Side-chain requirements for a minibinder against a YqgE/AlgH family protein

The target is a YqgE/AlgH family protein from a Bacteroidota bacterium.

Target sequence: MPNRVKKIKYMKGKVLISEPFLADPNFSRSVILITEHNATGSFGFVLNQKTNILANTMVEELHLVTQAVYNGGPVDLQSFHCLHTYDHIQDAVHVCKNVYWGGNFEQVFQELKQGLMDPKNIKFFIGYSGWGPHQLDDELTENAWHVGNLESQDIFDSSIDDQDLWKLAIRNLGGQVSLLANSPVDPNLN

Starting minibinder: MSDEEVLVEIEPLGPRRSPRPGDLEPIDERRRPVLVPLSALREFQRDDLASRGRIVGFRASRAPDGRLVVRLYFRGSPEEAEAARRRLAARFR

Structure prediction before any mutation:
Amino acid sequence: MPNRVKKIKYMKGKVLISEPFLADPNFSRSVILITEHNATGSFGFVLNQKTNILANTMVEELHLVTQAVYNGGPVDLQSFHCLHTYDHIQDAVHVCKNVYWGGNFEQVFQELKQGLMDPKNIKFFIGYSGWGPHQLDDELTENAWHVGNLESQDIFDSSIDDQDLWKLAIRNLGGQVSLLANSPVDPNLN
Amino acid sequence: MSDEEVLVEIEPLGPRRSPRPGDLEPIDERRRPVLVPLSALREFQRDDLASRGRIVGFRASRAPDGRLVVRLYFRGSPEEAEAARRRLAARFR
């Protein structure tokens, strides 16, 4: 059986972009940053599912940090995670460009309290997106996702609403695929 | 809160699972929680061994008996997560 061992595509730092009418409600019109992709699995965060939960209501150490928390995906919805742009945070995982995942949370909270980190350069999540071994590769082979990139400034810009981030990501793909950004939210409106 | 004991779970990141109705679950002893003082968990989180790019998220909750439970989300295999758990346990025997 040819190609039994699937080749792992380089996906770390890429975004998955859903089709406009994807049936899975967890990922409808979603943009997912892949933070890790290897033989044991893949992980990431939905960037554009803003919640009404404020970071300081989840973590008291965050005090006056009133940024909204994002739903990062359906795995373990009480788990707390962050992305940020600071390469000096101890043991933060480099994802792409100047985007980092996690690191020492005590350091992050202390530096936010001290004003050493700008809250506009950190994004908080509850839950995460996870794929088992080869699962994401299989989904990509089946054309379940468009694959693209986002600039760091767009990842962290909370003024871009959820729908607009999806449209931006689609437009960044270019070509005829970029026309999907004009799709109505309700597929029956035309 | 100094000297409060905390149950620590080290959970390897995993694939998507279906949401369960009523996510109020008791402590899952299969995760082999480690009972340590809160100060020890804070020291462990500052120590480079525990945070060698492996701890990427957390959850804090209370067990039915009132003890604090902290789950650390770990990048690695179950075997690597177990090694991290053992290092935490060894600091405070």

All structures and effects described here are predicted by modelling, and none has been checked by experiment.

The first design combines R16K, F58Y and R59M, and its predicted affinity is far lower than that of the starting binder, which serves as the reference. In the reference, strand residue F58 forms a backbone hydrogen bond with target F80 and packs against target F80, F105 and F109. Its neighbour R59 hydrogen-bonds to target Q78, while loop residue R16 rests on target F27 and V75. A tyrosine hydroxyl may suit the phenylalanine cluster poorly, and methionine lacks arginine's hydrogen-bond donors. The variant cannot be placed reliably on the target, so these explanations are inferences.

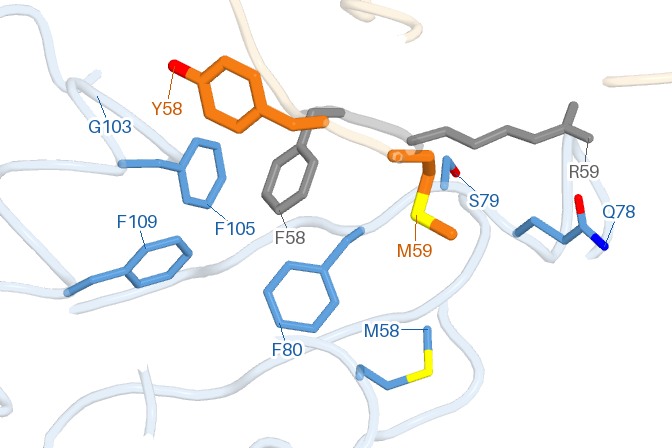
F58Y and R59M overlaid on the reference pose near target Q78, F80, F105 and F109, with old side chains gray, new ones orange and target residues blue. Throughout, dashed lines are the polar contacts of just the one model drawn; only those that persist from model to model count as bonds in the text.

P15A, R16S, V56L and R75P together are predicted to impair binding severely. Binder R75 normally forms a salt bridge with target E36 and lies against target V93 and W101, the latter also touched by binder V56. Proline cannot supply that charge or reach. Alanine and serine also shrink the loop surface that meets target W131 and F27, respectively. No dependable pose emerges to separate these effects.

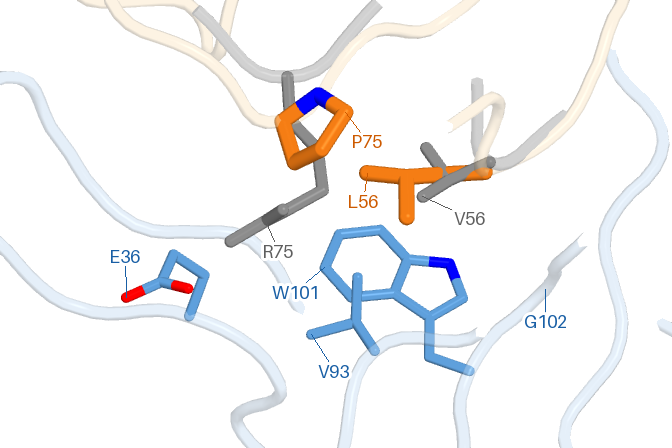
V56L and R75P with target E36, V93 and W101.

A design bearing D48E, Y73S and R75W scores far below the reference, and its position on the target is uncertain. Binder D48 has no steady contact, but strand residue Y73 hydrogen-bonds to target D76 and packs against target S79, H81 and Y128. Serine is probably too short to do the same. Tryptophan at binder position 75 offers a broad packing surface but no charge to pair with target E36.

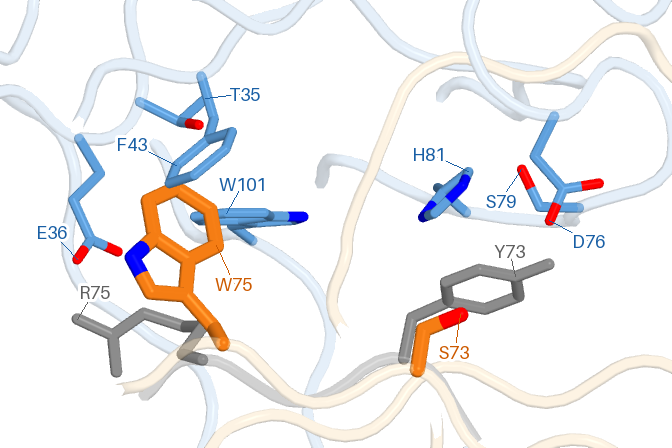
R75W and Y73S superimposed on the reference pose, beside target E36, D76, S79, H81 and W101.

The combination of E5P, G14R, L24E and S61D is predicted to improve binding. Binder G14 offered only a backbone hydrogen bond to target Y128; arginine keeps this bond and adds a salt bridge with target D76. Binder E24 and D61 now graze target Q78, while position 5 still has no steady contact. Nearby, binder P15 gains packing on target F43 and a backbone bond to target G132, and binder R17 pairs with target D24. Better charge matching along this loop plausibly explains the gain, although no substitution is tested alone. This design becomes the reference, with all four substitutions carried forward.

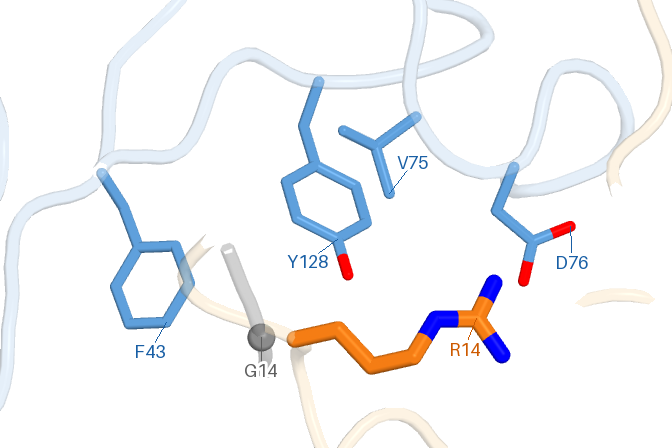
G14R among target F43, V75, D76 and Y128.

Introducing E24L, V36M, Q45I and F58L is predicted to destabilize the complex greatly, and no clear binding mode remains. In the reference, binder E24 and Q45 touch the target only lightly, whereas binder V36 packs on target V59 and forms backbone bonds with target M58 and E60. A longer methionine could disturb that pairing. Leucine at binder position 58 remains hydrophobic but gives up the flat ring that probably suits the target's three phenylalanines.

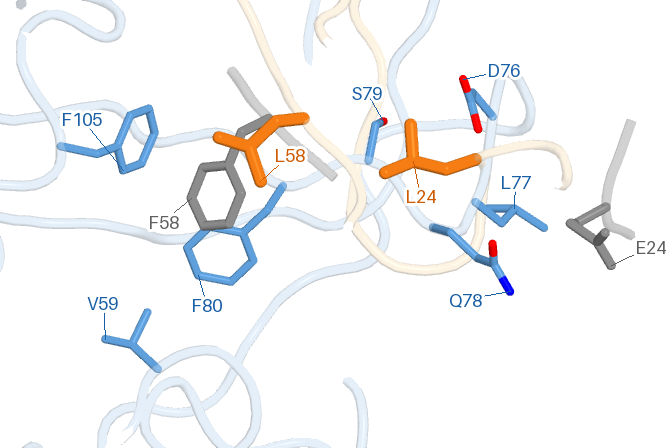
F58L and E24L laid over the reference pose, near target L77, Q78, F80 and F105.

With E11R, Q45I and P78R, predicted affinity is higher than that of the reference. Binder strand residue E11 had placed a negative charge close to target D76, and arginine turns this likely repulsion into a salt bridge. In the first helix, binder I45 brushes target Q90, D91 and N104, remaining as peripheral as the glutamine it replaces. Binder R78, like the proline before it, has no steady contact. Elsewhere, binder R17 gains packing on target Q135 and binder R46 gains a backbone hydrogen bond to target Q90.

Some changes look less favorable: binder I27, P33 and L35 lose their packing on target L77, M58 and T57, respectively, and binder D23 approaches the like-charged target D76. The charge reversal at position 11 is the most direct explanation for the net gain, though it is not isolated. Q45I also occurs in the preceding design, so it is unlikely to explain that loss alone. All three substitutions are retained in the new reference.

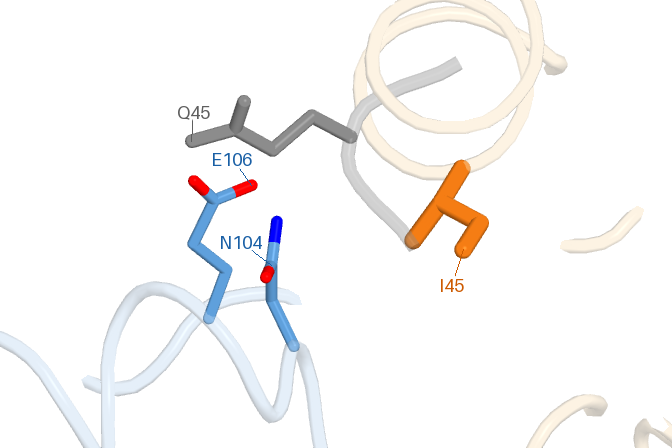
Q45I next to target N104 and E106.

The next design carries R14T, R42Q and Y73L and scores far below this reference, without a trustworthy pose. Two salt bridges depend on the replaced arginines, one from binder R14 to target D76 and one from binder helix residue R42 to target E106. Neither threonine nor glutamine can supply the charge, and leucine may not reproduce the packing of binder Y73 on target D76 and S79.

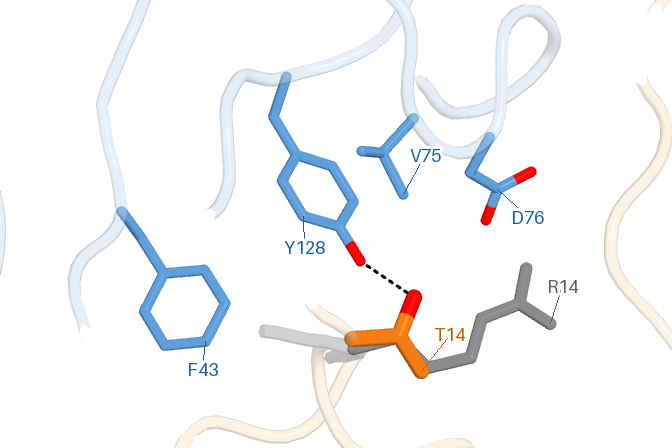
R14T and the surrounding target residues F43, V75, D76 and Y128.

Substituting P15A, G22P, R42K and R75E is predicted to weaken binding sharply, leaving the arrangement of the complex unresolved. Lysine could in principle keep the salt bridge to target E106, but glutamate at binder position 75 would face target E36 with a like charge. Alanine offers target F43 less surface than binder P15 does. Binder G22 has no steady contact, so any effect of proline there may come through loop shape.

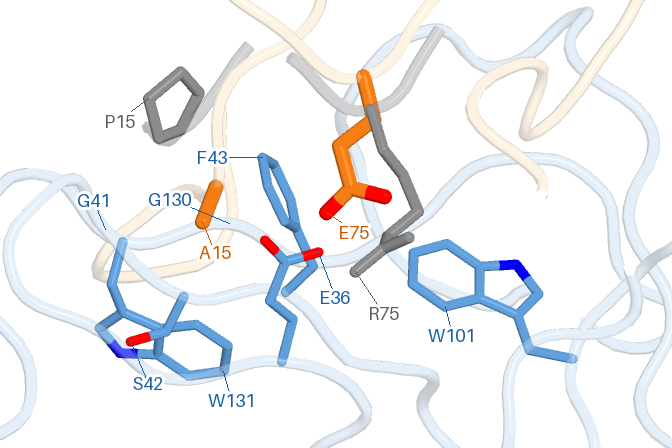
P15A and R75E mapped onto the reference pose, with target E36, F43, W101 and W131.

Predicted affinity is also far lower with P15A, E24L and V56L, which yield no credible placement. No salt-bridging residue is replaced here. Binder P15 may hold its loop in shape for the backbone bond to target G132, and binder E24 packs on target Q78. Binder V56 packs on target W101 and makes a backbone hydrogen bond to target H81. Leucine is larger and less inclined to form a strand, so it could disturb both contacts.

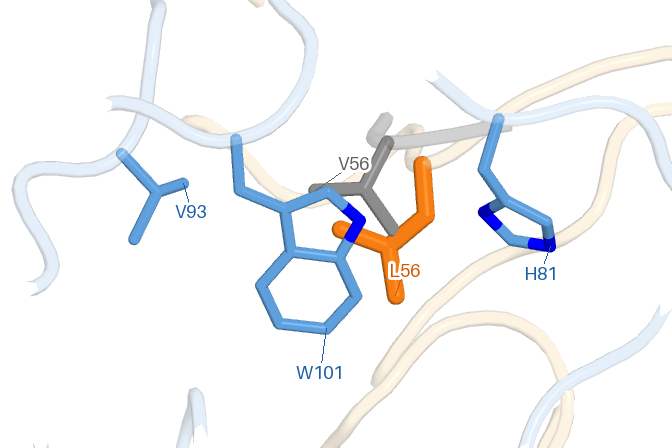
V56L overlaid on the reference pose beside target H81, V93 and W101.

R14D, P19I, R46M and R75A are jointly predicted to cause a large loss of complex stability, and the model cannot settle the binder's position. Aspartate would set a negative charge against target D76, while alanine would leave target E36 without its arginine partner. The reference also uses binder P19 to pack on target P74 and binder R46 for a backbone bond to target Q90, although the charge changes are the more obvious liabilities.

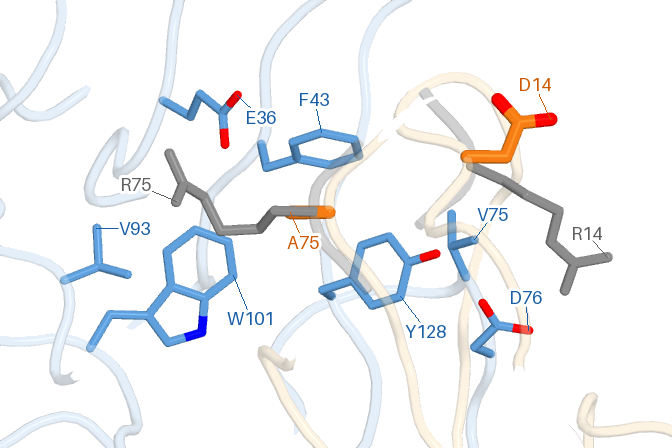
R14D and R75A superimposed on the reference pose, near target E36, D76, W101 and Y128.

A design with R16T, P19I and G53R scores far below the reference and has no well-defined pose. Binder R16 bonds to target G130 through its backbone, which threonine could also do, and binder G53 only skims target D91 and V93. These contacts do not readily explain so large a loss. Replacing a proline and a glycine may instead reshape the loops that carry them.

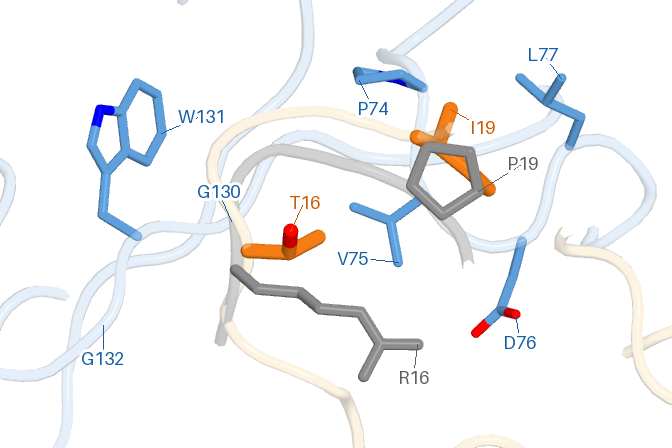
P19I and R16T with target P74, V75, G130 and W131.

Combining L13R, R14S, F58L and R59E is predicted to impair binding heavily, with no convincing fit to the target. Binder L13 lies against target F43, W101 and Y128, an aromatic patch where burying a charge would probably be costly. Serine forfeits the salt bridge to target D76, and leucine again removes the ring facing target F80. Glutamate replaces the arginine that packs on target Q78, adding negative charge to an already acidic region.

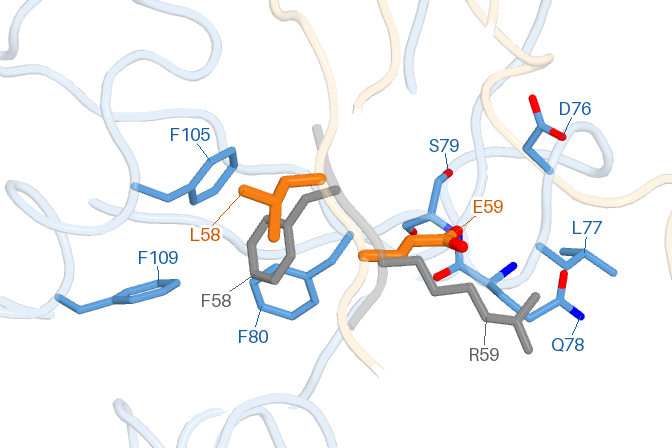
F58L and R59E laid over the reference pose, among target D76, Q78, F80, F105 and F109.

The set R16S, P19F, I45M and R75F gives a far lower predicted affinity and an uncertain orientation. Phenylalanine at binder position 75 might still pack on target W101, but it cannot pair with target E36. Serine and phenylalanine at positions 16 and 19 could alter the loop that meets target G130 and P74, while the light contacts of binder I45 offer little explanation.

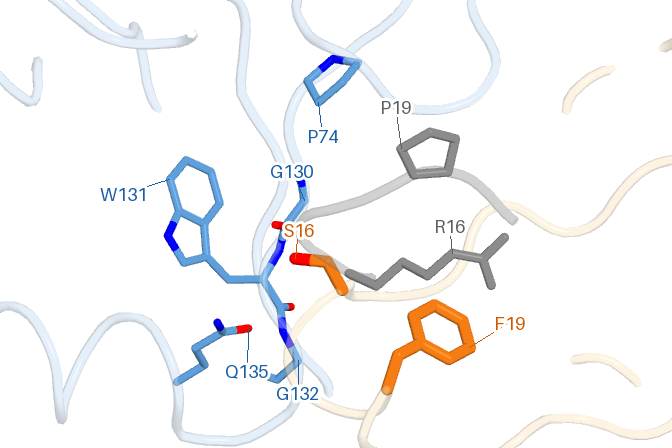
R16S and P19F mapped onto the reference pose, near target P74, G130 and W131.

R17V, E24T and G57Q are predicted to destabilize the complex markedly, and no reliable structure results. In the reference, binder R17 packs on target F27, W131 and Q135, forms a backbone bond with target G130 and makes a salt bridge with target E139. Valine has neither the length nor the charge to replace it. Threonine may lose the contact of binder E24 with target Q78, and glutamine adds bulk where binder G57 just touches target F80, H81 and F105.

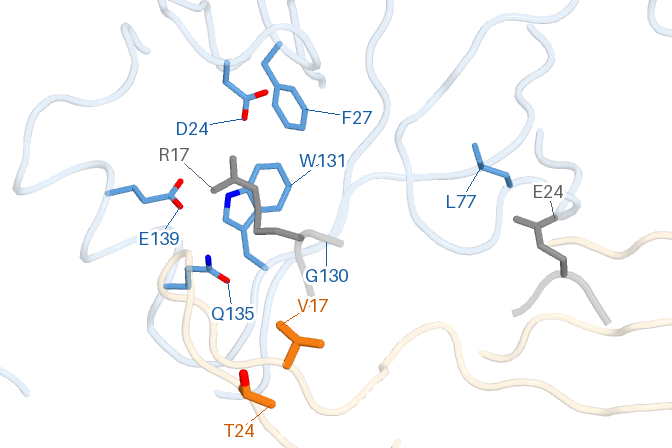
R17V and E24T overlaid on the reference pose, with target F27, L77, W131, Q135 and E139.

A design containing E24I, R52K, G57K and R75K scores far below the reference, again with no secure placement. The lysines at binder positions 52 and 75 preserve charge, but may not match arginine's contacts with target D91 and with target E36 and W101, respectively. Isoleucine changes the surface offered to target Q78. Lysine at binder position 57, like glutamine, could crowd the strand where its neighbours bond to target F80 and H81.

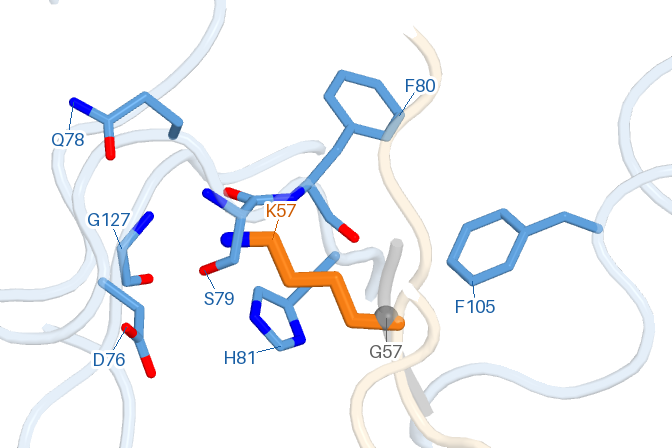
G57K superimposed on the reference pose beside target S79, F80, H81 and F105.

The best design overall is the sixth, which carries E5P, E11R, G14R, L24E, Q45I, S61D and P78R. It scores far above the starting binder, and its interface is predicted with confidence.

Its sequence is: MSDEPVLVEIRPLRPRRSPRPGDEEPIDERRRPVLVPLSALREFIRDDLASRGRIVGFRADRAPDGRLVVRLYFRGSREEAEAARRRLAARFR

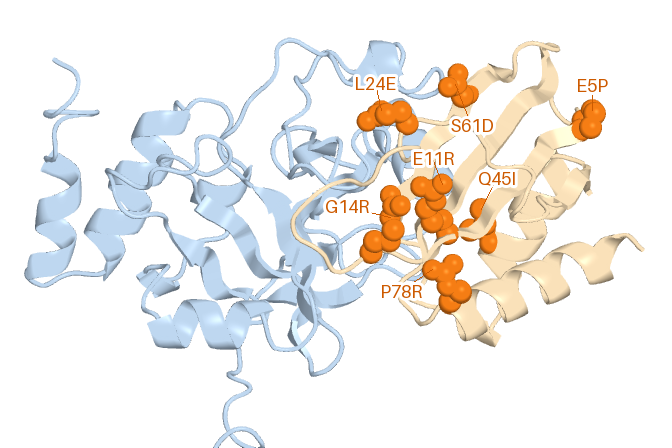
The complete final complex, with the target pale blue, the binder pale orange and side chains that differ from the start shown as orange spheres.

For this target, the predictions favor positive charge opposite its acidic residues. Arginines at binder positions 11 and 14 pair with target D76, and those at 17, 42 and 75 pair with target E139, E106 and E36, respectively. They also favor hydrophobic side chains against its aromatic patches: binder L13 on target F43, W101 and Y128, binder V56 on target W101, and binder F58 on target F80, F105 and F109. Binder Y73 adds packing on target D76 and S79. Backbone bonds from binder residues 14 to 17, 56 and 58 secure these regions, apparently helped by prolines at 15 and 19 and glycine at 57.

Because substitutions are always made in groups, the rules for individual positions remain tentative. The predictions argue against acidic residues facing target D76 or E36, charge at binder position 13, added bulk at 56 or 57, and any of the tested replacements for binder P15, R16, P19, F58 or R75.